The target is a DUF6751 family protein from *Negativibacillus massiliensis*; the sequence used may be one domain of it. The binder is a 75-residue minibinder.

Target sequence: MLGANRTITIFNRYIDADRKERWAGTVIKGVSWQYSHAAQTGKEGMQTSETCTIRIPVGADTQGKAFVSRRFFLQNQIGMWTVSPKDKIVLGEIWSAPDDDTLPTWLEKNCDAVITINAVSDNRGNFQGTFLGKLLPHIRIGGF

Starting binder sequence: DPELVAELLRLVRVRYREWRRGERREPTRRRVIAILANLPLAEAALRRATDPEIRRFLRRGIRAVRREQRRRRRQ

Folding the sequences together gives this model.
């Protein structure tokens, strides 16, 4: 995908065997990162909102990790990544972040662009339910 | 779980195709070990696989996972 020249780090949220919140980080090279603004009319007049759209092409460098469904990821986190609401994405490479419940605070202190995923928007086929990544030209992610 | 077995078989077919292309054989080996690390699930996938080439590739992968686990126990 032309214009996909950014590097991100995705942090997949899961609960471990001890019922502790954990985060598995994956550096992904070759993605598109775009801010957009929307003007909306509300009770107090015109309002703006900022969203971030991230597109991860099938050919992106995921350090050899397999893209899997959330359900498969919960069985085995090693060597795998997924995309789910509440996962976090940062612009840039993070190789040495905490993997416990302090991660969100750590990211806000140490990173300039931190996104919480609120939607994985593919209206024609949810990638998490049916695809292994090679049948979908890219993954589209929305967040703020 | 049949859905997890089906997903694993799809992942195995992807890794098999990469291996057949001959690129980056050592990284492909590591990637196969990663997706097969849940050995009970990998054994279930082997029982359901019907393609002889996929079955052979799966058996190789399972042996590699077992060798890797034995190696880590010695360290």
């Amino acid at each position: 995908m032309l214009g996909a020249n950014r590097t991100i780090t995705i942090f997949n949220r899961y609960i471990d065997a001890d019922r502790k919140e954990r985060w598995a980080g994956t550096v992904i090279k070759g993605v598109s990162w775009q801010y957009s603004h929307a003007a909306q009319t509300g009770k107090e007049g015109m309002q703006t909102s900022e969203t971030c759209t991230i597109r991860i092409p099938v050919g992106a460098d995921t350090q050899g990790k397999a893209f899997v469904s959330r359900r498969f990821f919960l069985q085995n986190q090693i060597g795998m990544w997924t995309v789910s609401p509440k996962d976090k994405i940062v612009l840039g490479e993070i190789w040495s972040a905490p993997d416990d419940d302090t991660l969100p605070t750590w990211l806000e202190k140490n990173c300039d662009a931190v996104i919480t995923i609120n939607a994985v928007s593919d209206n024609r086929g949810n990638f998490q339910g049916t695809f292994l990544g090679k049948l979908l030209p890219h993954i589209r992610i929305g967040g703020f | 779980d049949p859905e997890l077995v089906a997903e694993l078989l799809r992942l195995v077919r992807v890794r098999y195709r990469e291996w057949r292309r001959g690129e980056r054989r050592e990284p492909t080996r590591r990637r196969v070990i990663a997706i097969l690390a849940n050995l009970p699930l990998a054994e279930a996938a082997l029982r359901r696989a019907t393609d002889p080439e996929i079955r052979r590739f799966l058996r190789r992968g399972i042996r590699a996972v077992r060798r890797e686990q034995r190696r880590r126990r010695r360290q």

## The site

The site on the target combines a helical stretch holding Arg71, Phe72 and Gln75 with loop residues on either side: Gly64 to Ser69, and Asn76 to Met80. It offers a positive charge at Arg71, an aromatic ring at Phe72, and exposed backbone in the loops.

In the starting design, helix 1 of the binder makes most of the contacts. Asp1, just before it, and Glu3 form salt bridges with target Arg71. Leu4, Leu8 and Leu11 lie against target Phe72, and Glu7 hydrogen-bonds to target Ser69. Arg15 reaches the backbone of target Gly64. Helix 2 adds Arg31, Ala34 and Ile35, and helix 3 adds Leu41, another contact with target Phe72.

Structures and binding outcomes alike are computed, read from predicted complexes and how convincing their interfaces look; nothing here is measured.

Each trial changes the best design so far.

## Trial 1: Glu3 to Lys

The mutation is Glu3 to Lys, near the start of helix 1. Predicted affinity stays about level, so the best design so far is unchanged. Glu3 pairs with target Arg71; Lys3 has the same charge as that arginine and makes no steady contact. Asp1 also pairs with Arg71 in the starting design, which may be why losing one partner costs so little.

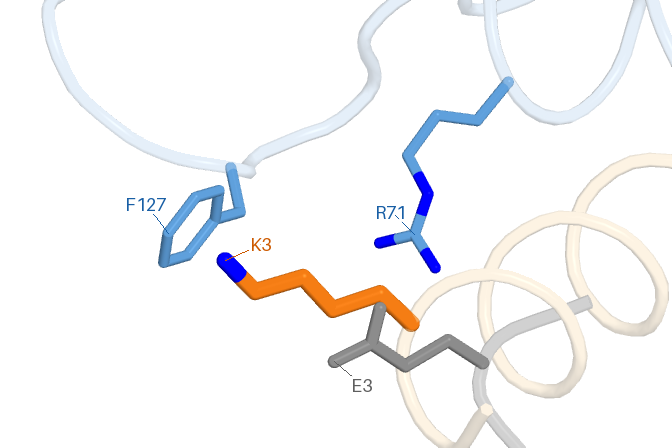
Glu3 to Lys, with the old side chain gray, the new one orange, and target Arg71 and Phe127 blue. Throughout, dashed lines are the polar contacts of just the one model drawn; the discussion ignores those that don't recur across predictions.

## Trial 2: Asn38 to Val

The mutation is Asn38 to Val, in the loop after helix 2. It is predicted to strengthen binding, and Val38 is carried forward. Asn38 makes only marginal contact with target Gln75, whereas Val38 rests firmly against it. A nonpolar side chain probably suits this partly covered spot better. Binder Arg10 also gains a hydrogen bond to the backbone of target Phe67, though it now sits near target Arg124, which has the same charge.

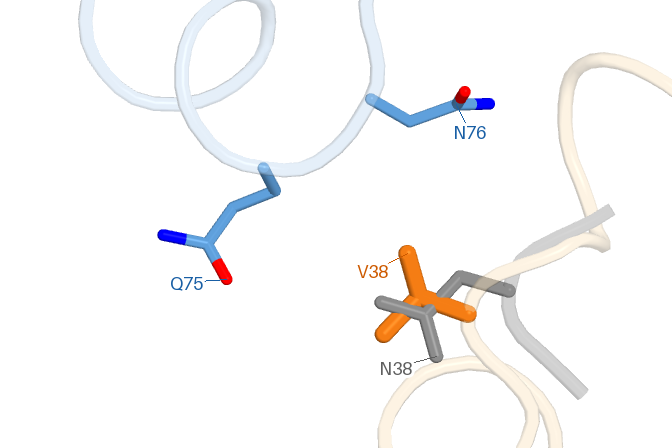
Asn38 to Val, beside target Gln75 and Asn76.

## Trial 3: Glu3 to Leu, Glu7 to Gln, Leu41 to Val

Three mutations come together: Glu3 to Leu, Glu7 to Gln and Leu41 to Val. The result is expected to be a far weaker binder and is dropped. Before the change, Glu3 pairs with target Arg71, Glu7 hydrogen-bonds to the side chain and backbone of target Ser69, and Leu41 touches target Phe72. Afterwards the model finds no reliable placement for the binder. The set removes two negative charges and trims a nonpolar contact, but the trial cannot say which change matters most.

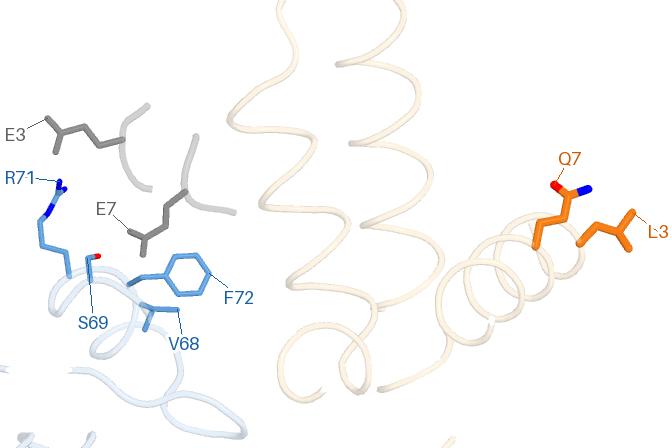
Glu3 to Leu and Glu7 to Gln, laid onto the earlier design's pose, near target Val68, Ser69, Arg71 and Phe72.

## Trial 4: Glu7 to Met, Leu8 to Phe, Arg31 to Tyr

The mutations are Glu7 to Met, Leu8 to Phe and Arg31 to Tyr. The modelled interaction gets much weaker, and none is kept. Glu7 holds target Ser69, Leu8 lies on target Phe72, and Arg31 covers target Gly64; with the new residues, no dependable pose emerges. Met cannot replace the charged hydrogen-bonding group of Glu7, which may contribute, but the three effects are not separated.

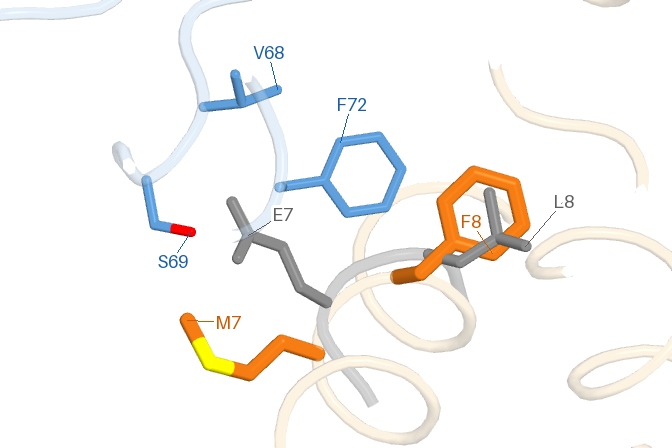
Glu7 to Met and Leu8 to Phe, laid onto the earlier design's pose, near target Val68, Ser69 and Phe72.

## Trial 5: Leu4 to Lys

The mutation is Leu4 to Lys, on the first turns of helix 1. Predicted affinity falls sharply, and Leu4 stays. It nestles against target Arg71, Phe72 and Gln75, and the variant loses its trustworthy pose. Here one mutation is enough. Lys brings a positive charge next to target Arg71 in place of a nonpolar side chain, a likely reason for the loss.

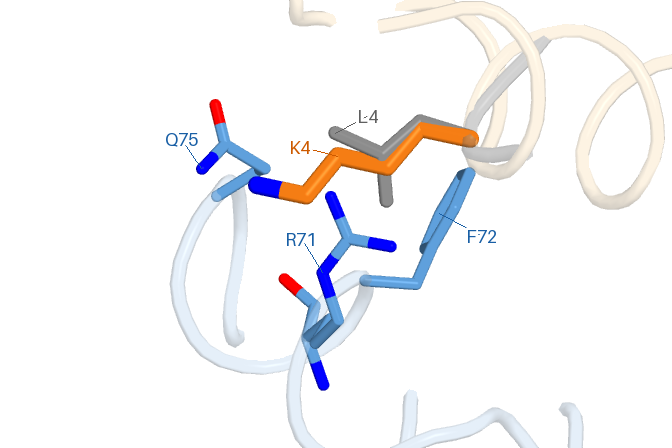
Leu4 to Lys, laid onto the earlier design's pose, near target Arg71, Phe72 and Gln75.

## Trial 6: Leu4 to Met, Ala34 to Val, Leu41 to Ala

This trial combines Leu4 to Met, Ala34 to Val and Leu41 to Ala. Together they are predicted to weaken binding greatly, so the best design so far stands. Leu4 and Leu41 both contact target Phe72, while the backbone of Ala34 hydrogen-bonds to target Asn76. The variant has no well-defined interface to compare. Ala41 is much smaller than leucine and may leave a gap, but Met4 and Val34 could share the blame.

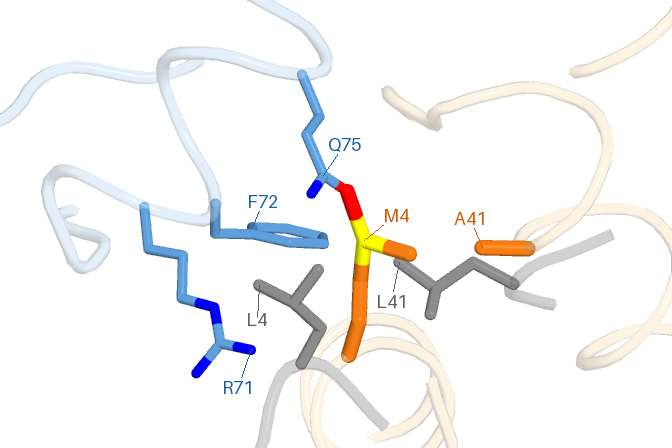
Leu4 to Met and Leu41 to Ala, near target Arg71, Phe72 and Gln75.

## Trial 7: Glu3 to Lys, Leu8 to Pro, Arg15 to Asn

The mutations are Glu3 to Lys, Leu8 to Pro and Arg15 to Asn, all in helix 1. The variant is expected to be a much weaker binder and goes no further. Leu8 sits on target Phe72 and Arg15 hydrogen-bonds to the backbone of target Gly64; the prediction no longer places either with confidence. Glu3 to Lys alone made little difference in the starting design, so suspicion shifts to the other two, without settling between them.

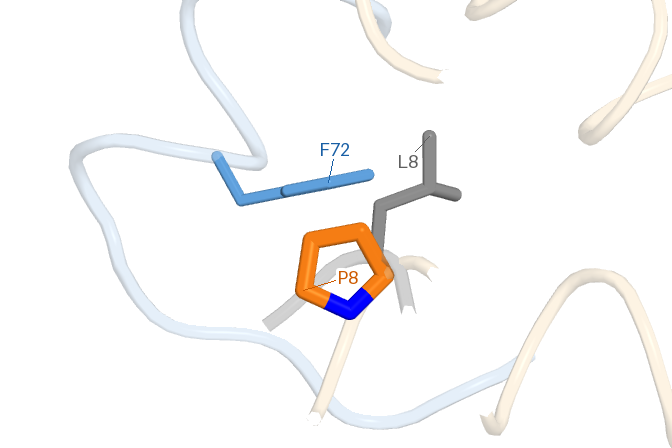
Leu8 to Pro, laid onto the earlier design's pose, near target Phe72.

## Trial 8: Ala6 to Glu, Ala34 to Asn, Ile35 to Leu

Three mutations are made: Ala6 to Glu in helix 1, and Ala34 to Asn and Ile35 to Leu in helix 2. Predicted affinity rises, and all three are carried forward. Position 6 has no steady target contact before or after. At position 34 the backbone hydrogen bond to target Asn76 survives, and the Asn side chain adds contact with target Ile78. Leu35 keeps Met80 and gains Phe72. The wider helix 2 contact may outweigh two losses elsewhere, Arg10 to the Phe67 backbone and Leu11 against Val68, but no single mutation can claim the gain.

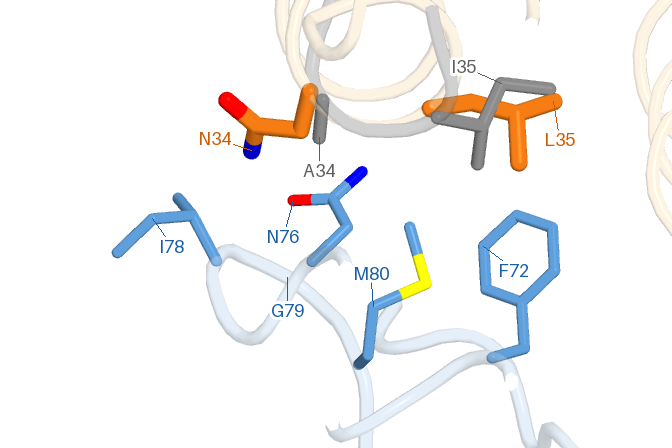
Ala34 to Asn and Ile35 to Leu, near target Phe72, Asn76, Ile78, Gly79 and Met80.

## Trial 9: Leu11 to Tyr

The mutation is Leu11 to Tyr, in helix 1. It is predicted to weaken binding severely, so Leu11 remains. That leucine lies against target Phe72; with Tyr, the binder has no settled position. Tyrosine is bulkier and carries a polar hydroxyl, and either feature may be unwelcome here.

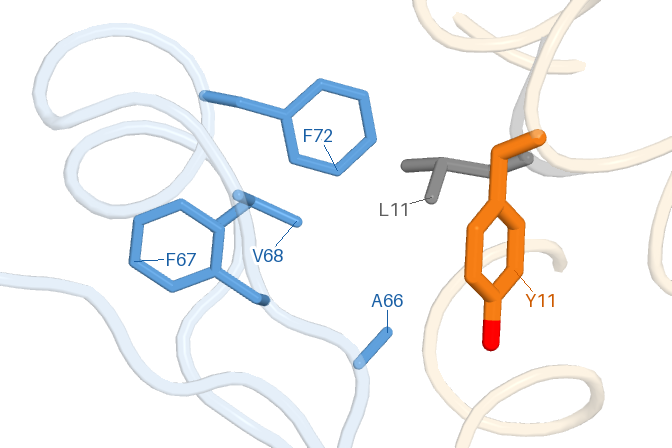
Leu11 to Tyr, laid onto the earlier design's pose, near target Ala66, Phe67, Val68 and Phe72.

## Trial 10: Glu7 to Ala, Arg15 to Lys, Arg31 to Glu

The mutations are Glu7 to Ala, Arg15 to Lys and Arg31 to Glu. The modelled interaction weakens drastically, and the set is rejected. Glu7 holds target Ser69, while Arg15 and Arg31 both meet target Gly64. Ala7 cannot make the side-chain hydrogen bonds of Glu7, a plausible part of the loss, though the charge reversal at position 31 is tested at the same time.

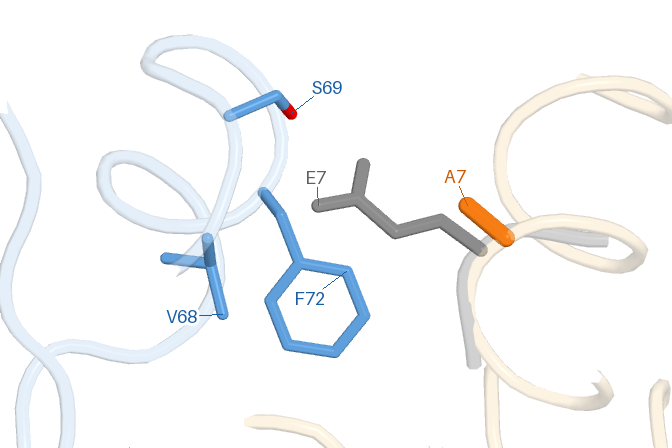
Glu7 to Ala, laid onto the earlier design's pose, near target Val68, Ser69 and Phe72.

## Trial 11: Glu7 to Arg, Leu8 to Ala, Val38 to Ile

Here the mutations are Glu7 to Arg, Leu8 to Ala and Val38 to Ile. Predicted affinity drops a long way, and the previous residues stay. Glu7 bonds to target Ser69, Leu8 covers target Phe72, and Val38 leans on target Asn76. None of these contacts can be traced in the variant. Reversing the charge at 7 and shrinking the side chain at 8 are both drastic, so either could be responsible.

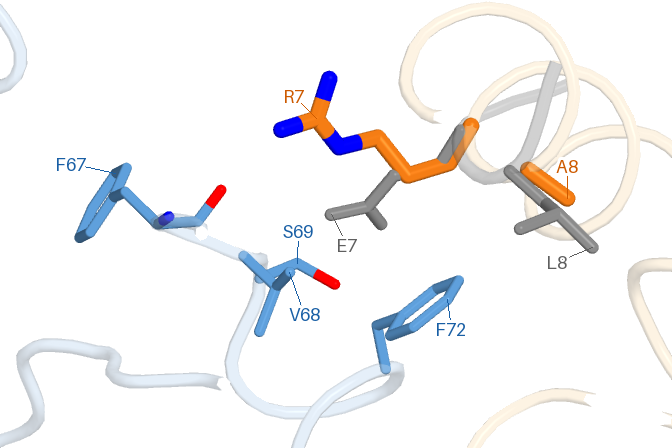
Glu7 to Arg and Leu8 to Ala, laid onto the earlier design's pose, near target Phe67, Val68, Ser69 and Phe72.

## Trial 12: Glu7 to Asp, Leu11 to Phe, Leu35 to Tyr

The trial joins Glu7 to Asp, Leu11 to Phe and Leu35 to Tyr. It is expected to give a far weaker binder, and nothing is carried forward. Asp keeps the negative charge of Glu7 but is shorter, so it may not reach target Ser69. Phe11 and Tyr35 put larger aromatic groups where leucines meet target Phe72. The binding pose becomes unreliable, and the causes stay entangled.

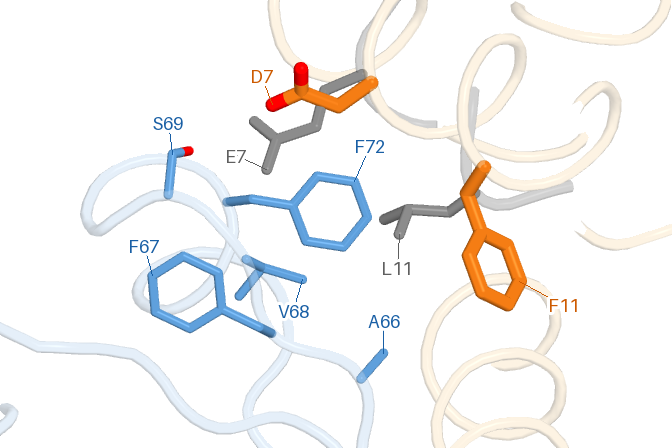
Glu7 to Asp and Leu11 to Phe, laid onto the earlier design's pose, near target Ala66, Phe67, Val68, Ser69 and Phe72.

## Trial 13: Glu7 to Asp, Ala37 to Gly, Leu41 to Arg

The mutations are Glu7 to Asp, Ala37 to Gly and Leu41 to Arg. Binding is predicted to weaken by a large margin, leaving the best design so far in place. Ala37 has only a slight contact with target Asn76, but Leu41 lies on target Phe72. Arg41 swaps that nonpolar contact for a long, charged side chain, which may hurt; so may the shorter acid at position 7.

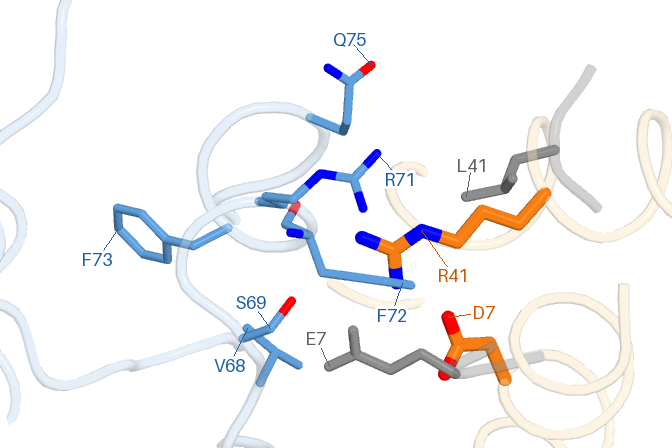
Glu7 to Asp and Leu41 to Arg, laid onto the earlier design's pose, near target Val68, Ser69, Arg71, Phe72, Phe73 and Gln75.

## Trial 14: Leu4 to Arg

The mutation is Leu4 to Arg. Predicted affinity collapses, and Leu4 is retained. It touches target Arg71 and Phe72 before the change, and no credible pose follows. As with Lys at this position, a positive charge arrives beside target Arg71, and repulsion is a reasonable suspect.

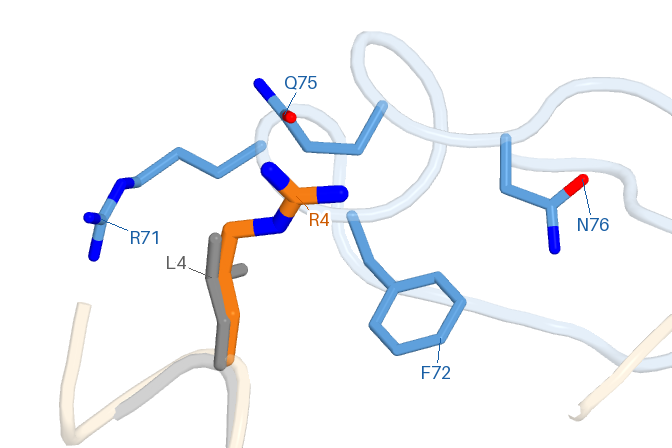
Leu4 to Arg, laid onto the earlier design's pose, near target Arg71, Phe72, Gln75 and Asn76.

## Trial 15: Asp1 to Ser, Arg31 to His, Leu35 to Val

The mutations are Asp1 to Ser, Arg31 to His and Leu35 to Val. The variant is predicted to bind much more weakly and is set aside. Asp1 pairs with target Arg71, Arg31 covers target Gly64, and Leu35 reaches target Phe72 and Met80. Ser1 has no charge to offer Arg71, and Val35 is smaller than leucine. Either may matter, but the trial does not isolate them.

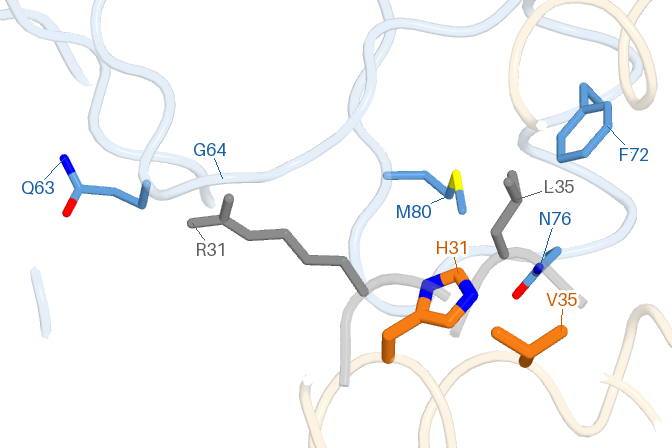
Arg31 to His and Leu35 to Val, laid onto the earlier design's pose, near target Gln63, Gly64, Phe72, Asn76 and Met80.

## Trial 16: Asp1 to Leu

The mutation is Asp1 to Leu, at the very start of the chain. The modelled interaction becomes far weaker, so Asp1 stays. Its salt bridge with target Arg71 is impossible for uncharged leucine, and the binder's placement is no longer certain. The lost charge is the likeliest explanation, even with Glu3 still present.

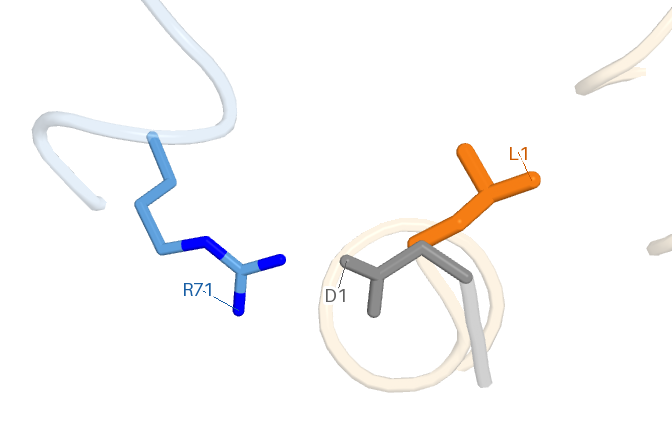
Asp1 to Leu, laid onto the earlier design's pose, near target Arg71.

## Trial 17: Arg31 to His

The mutation is Arg31 to His, in helix 2. It is predicted to weaken binding, though the interface remains recognizable, and Arg31 is kept. The shorter His31 makes only faint contact with target Gly64. Leu11 also loses target Phe72, and Leu35 loses Met80, while Val38 gains Gln75. The nonpolar losses probably outweigh that gain.

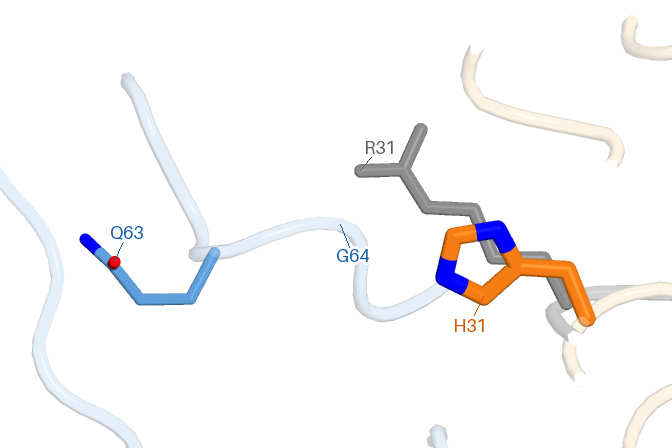
Arg31 to His, near target Gln63 and Gly64.

## Trial 18: Arg15 to Pro

The mutation is Arg15 to Pro, within helix 1. The variant is expected to be a stronger binder, and Pro15 is carried forward. The hydrogen bond from Arg15 to the backbone of target Gly64 disappears, and Pro15 touches nothing steadily. Leu11 regains target Val68, and Val38 moves from Asn76 to Gln75, but Arg31 loses Gly64 and Leu35 loses Met80. These contacts do not clearly explain the gain, which is surprising because proline usually disturbs a helix.

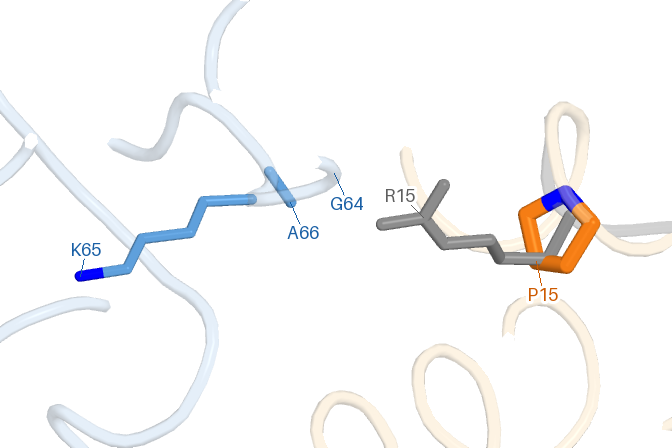
Arg15 to Pro, near target Gly64, Lys65 and Ala66.

## Trial 19: Leu4 to Lys, Leu8 to Tyr, Asn34 to Lys

The mutations are Leu4 to Lys, Leu8 to Tyr and Asn34 to Lys. Predicted affinity falls heavily, and the set is discarded. The binder is modelled in a different pose, where none of the three positions keeps a steady target contact. Leu4 to Lys was damaging alone in an earlier version, so it may contribute again; the other two remain untested singly.

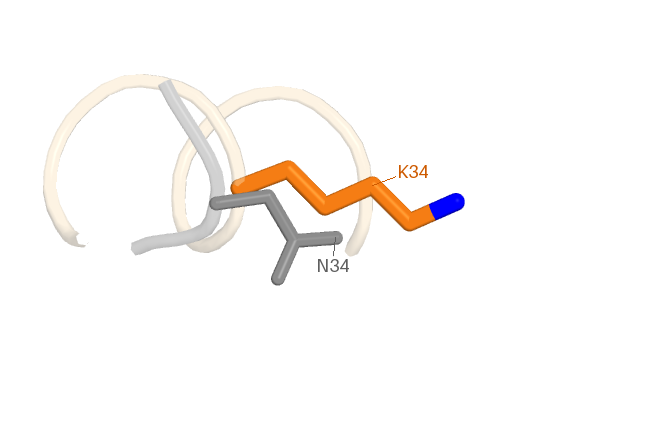
Asn34 to Lys, with the old binder laid onto the new pose and no target residue close enough to be drawn.

## The best design

The best design overall is the one from trial 18. It carries Ala6 to Glu, Arg15 to Pro, Ala34 to Asn, Ile35 to Leu and Asn38 to Val, and is predicted to bind much more strongly than the start.

Final binder sequence: DPELVEELLRLVRVPYREWRRGERREPTRRRVINLLAVLPLAEAALRRATDPEIRRFLRRGIRAVRREQRRRRRQ

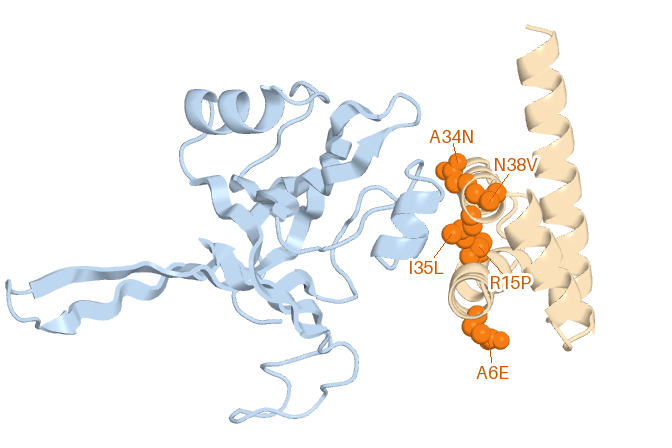
The whole final complex, with the target pale blue, the binder pale orange, and the side chains that differ from the start shown as orange spheres.

## What this target wants from a binder

The predictions favor a nonpolar face on helix 1 set against target Phe72. Leucine at position 4 has the clearest support: Lys and Arg each fail there alone. Leu11 is next, since Tyr fails alone. Leu8 and Leu41 look important too, but their replacements were only tried in company.

Near target Arg71, the predictions favor a negative charge at position 1, where Leu alone is costly. Glu3 is more forgiving, as Lys there changed little in the starting design. Avoid a positive charge at position 4.

Keep Glu7, which bonds to target Ser69. Every set that replaced it did badly, even with Asp, though never in isolation.

On helix 2, Asn34 and Leu35 came in with a favorable set and widen the contact with the target's 76 to 80 loop, but their separate shares are unknown. Val38 earned its place alone. Arg31 is better than His, while position 15 does not need its arginine: Pro is favored there, for reasons the contacts leave open.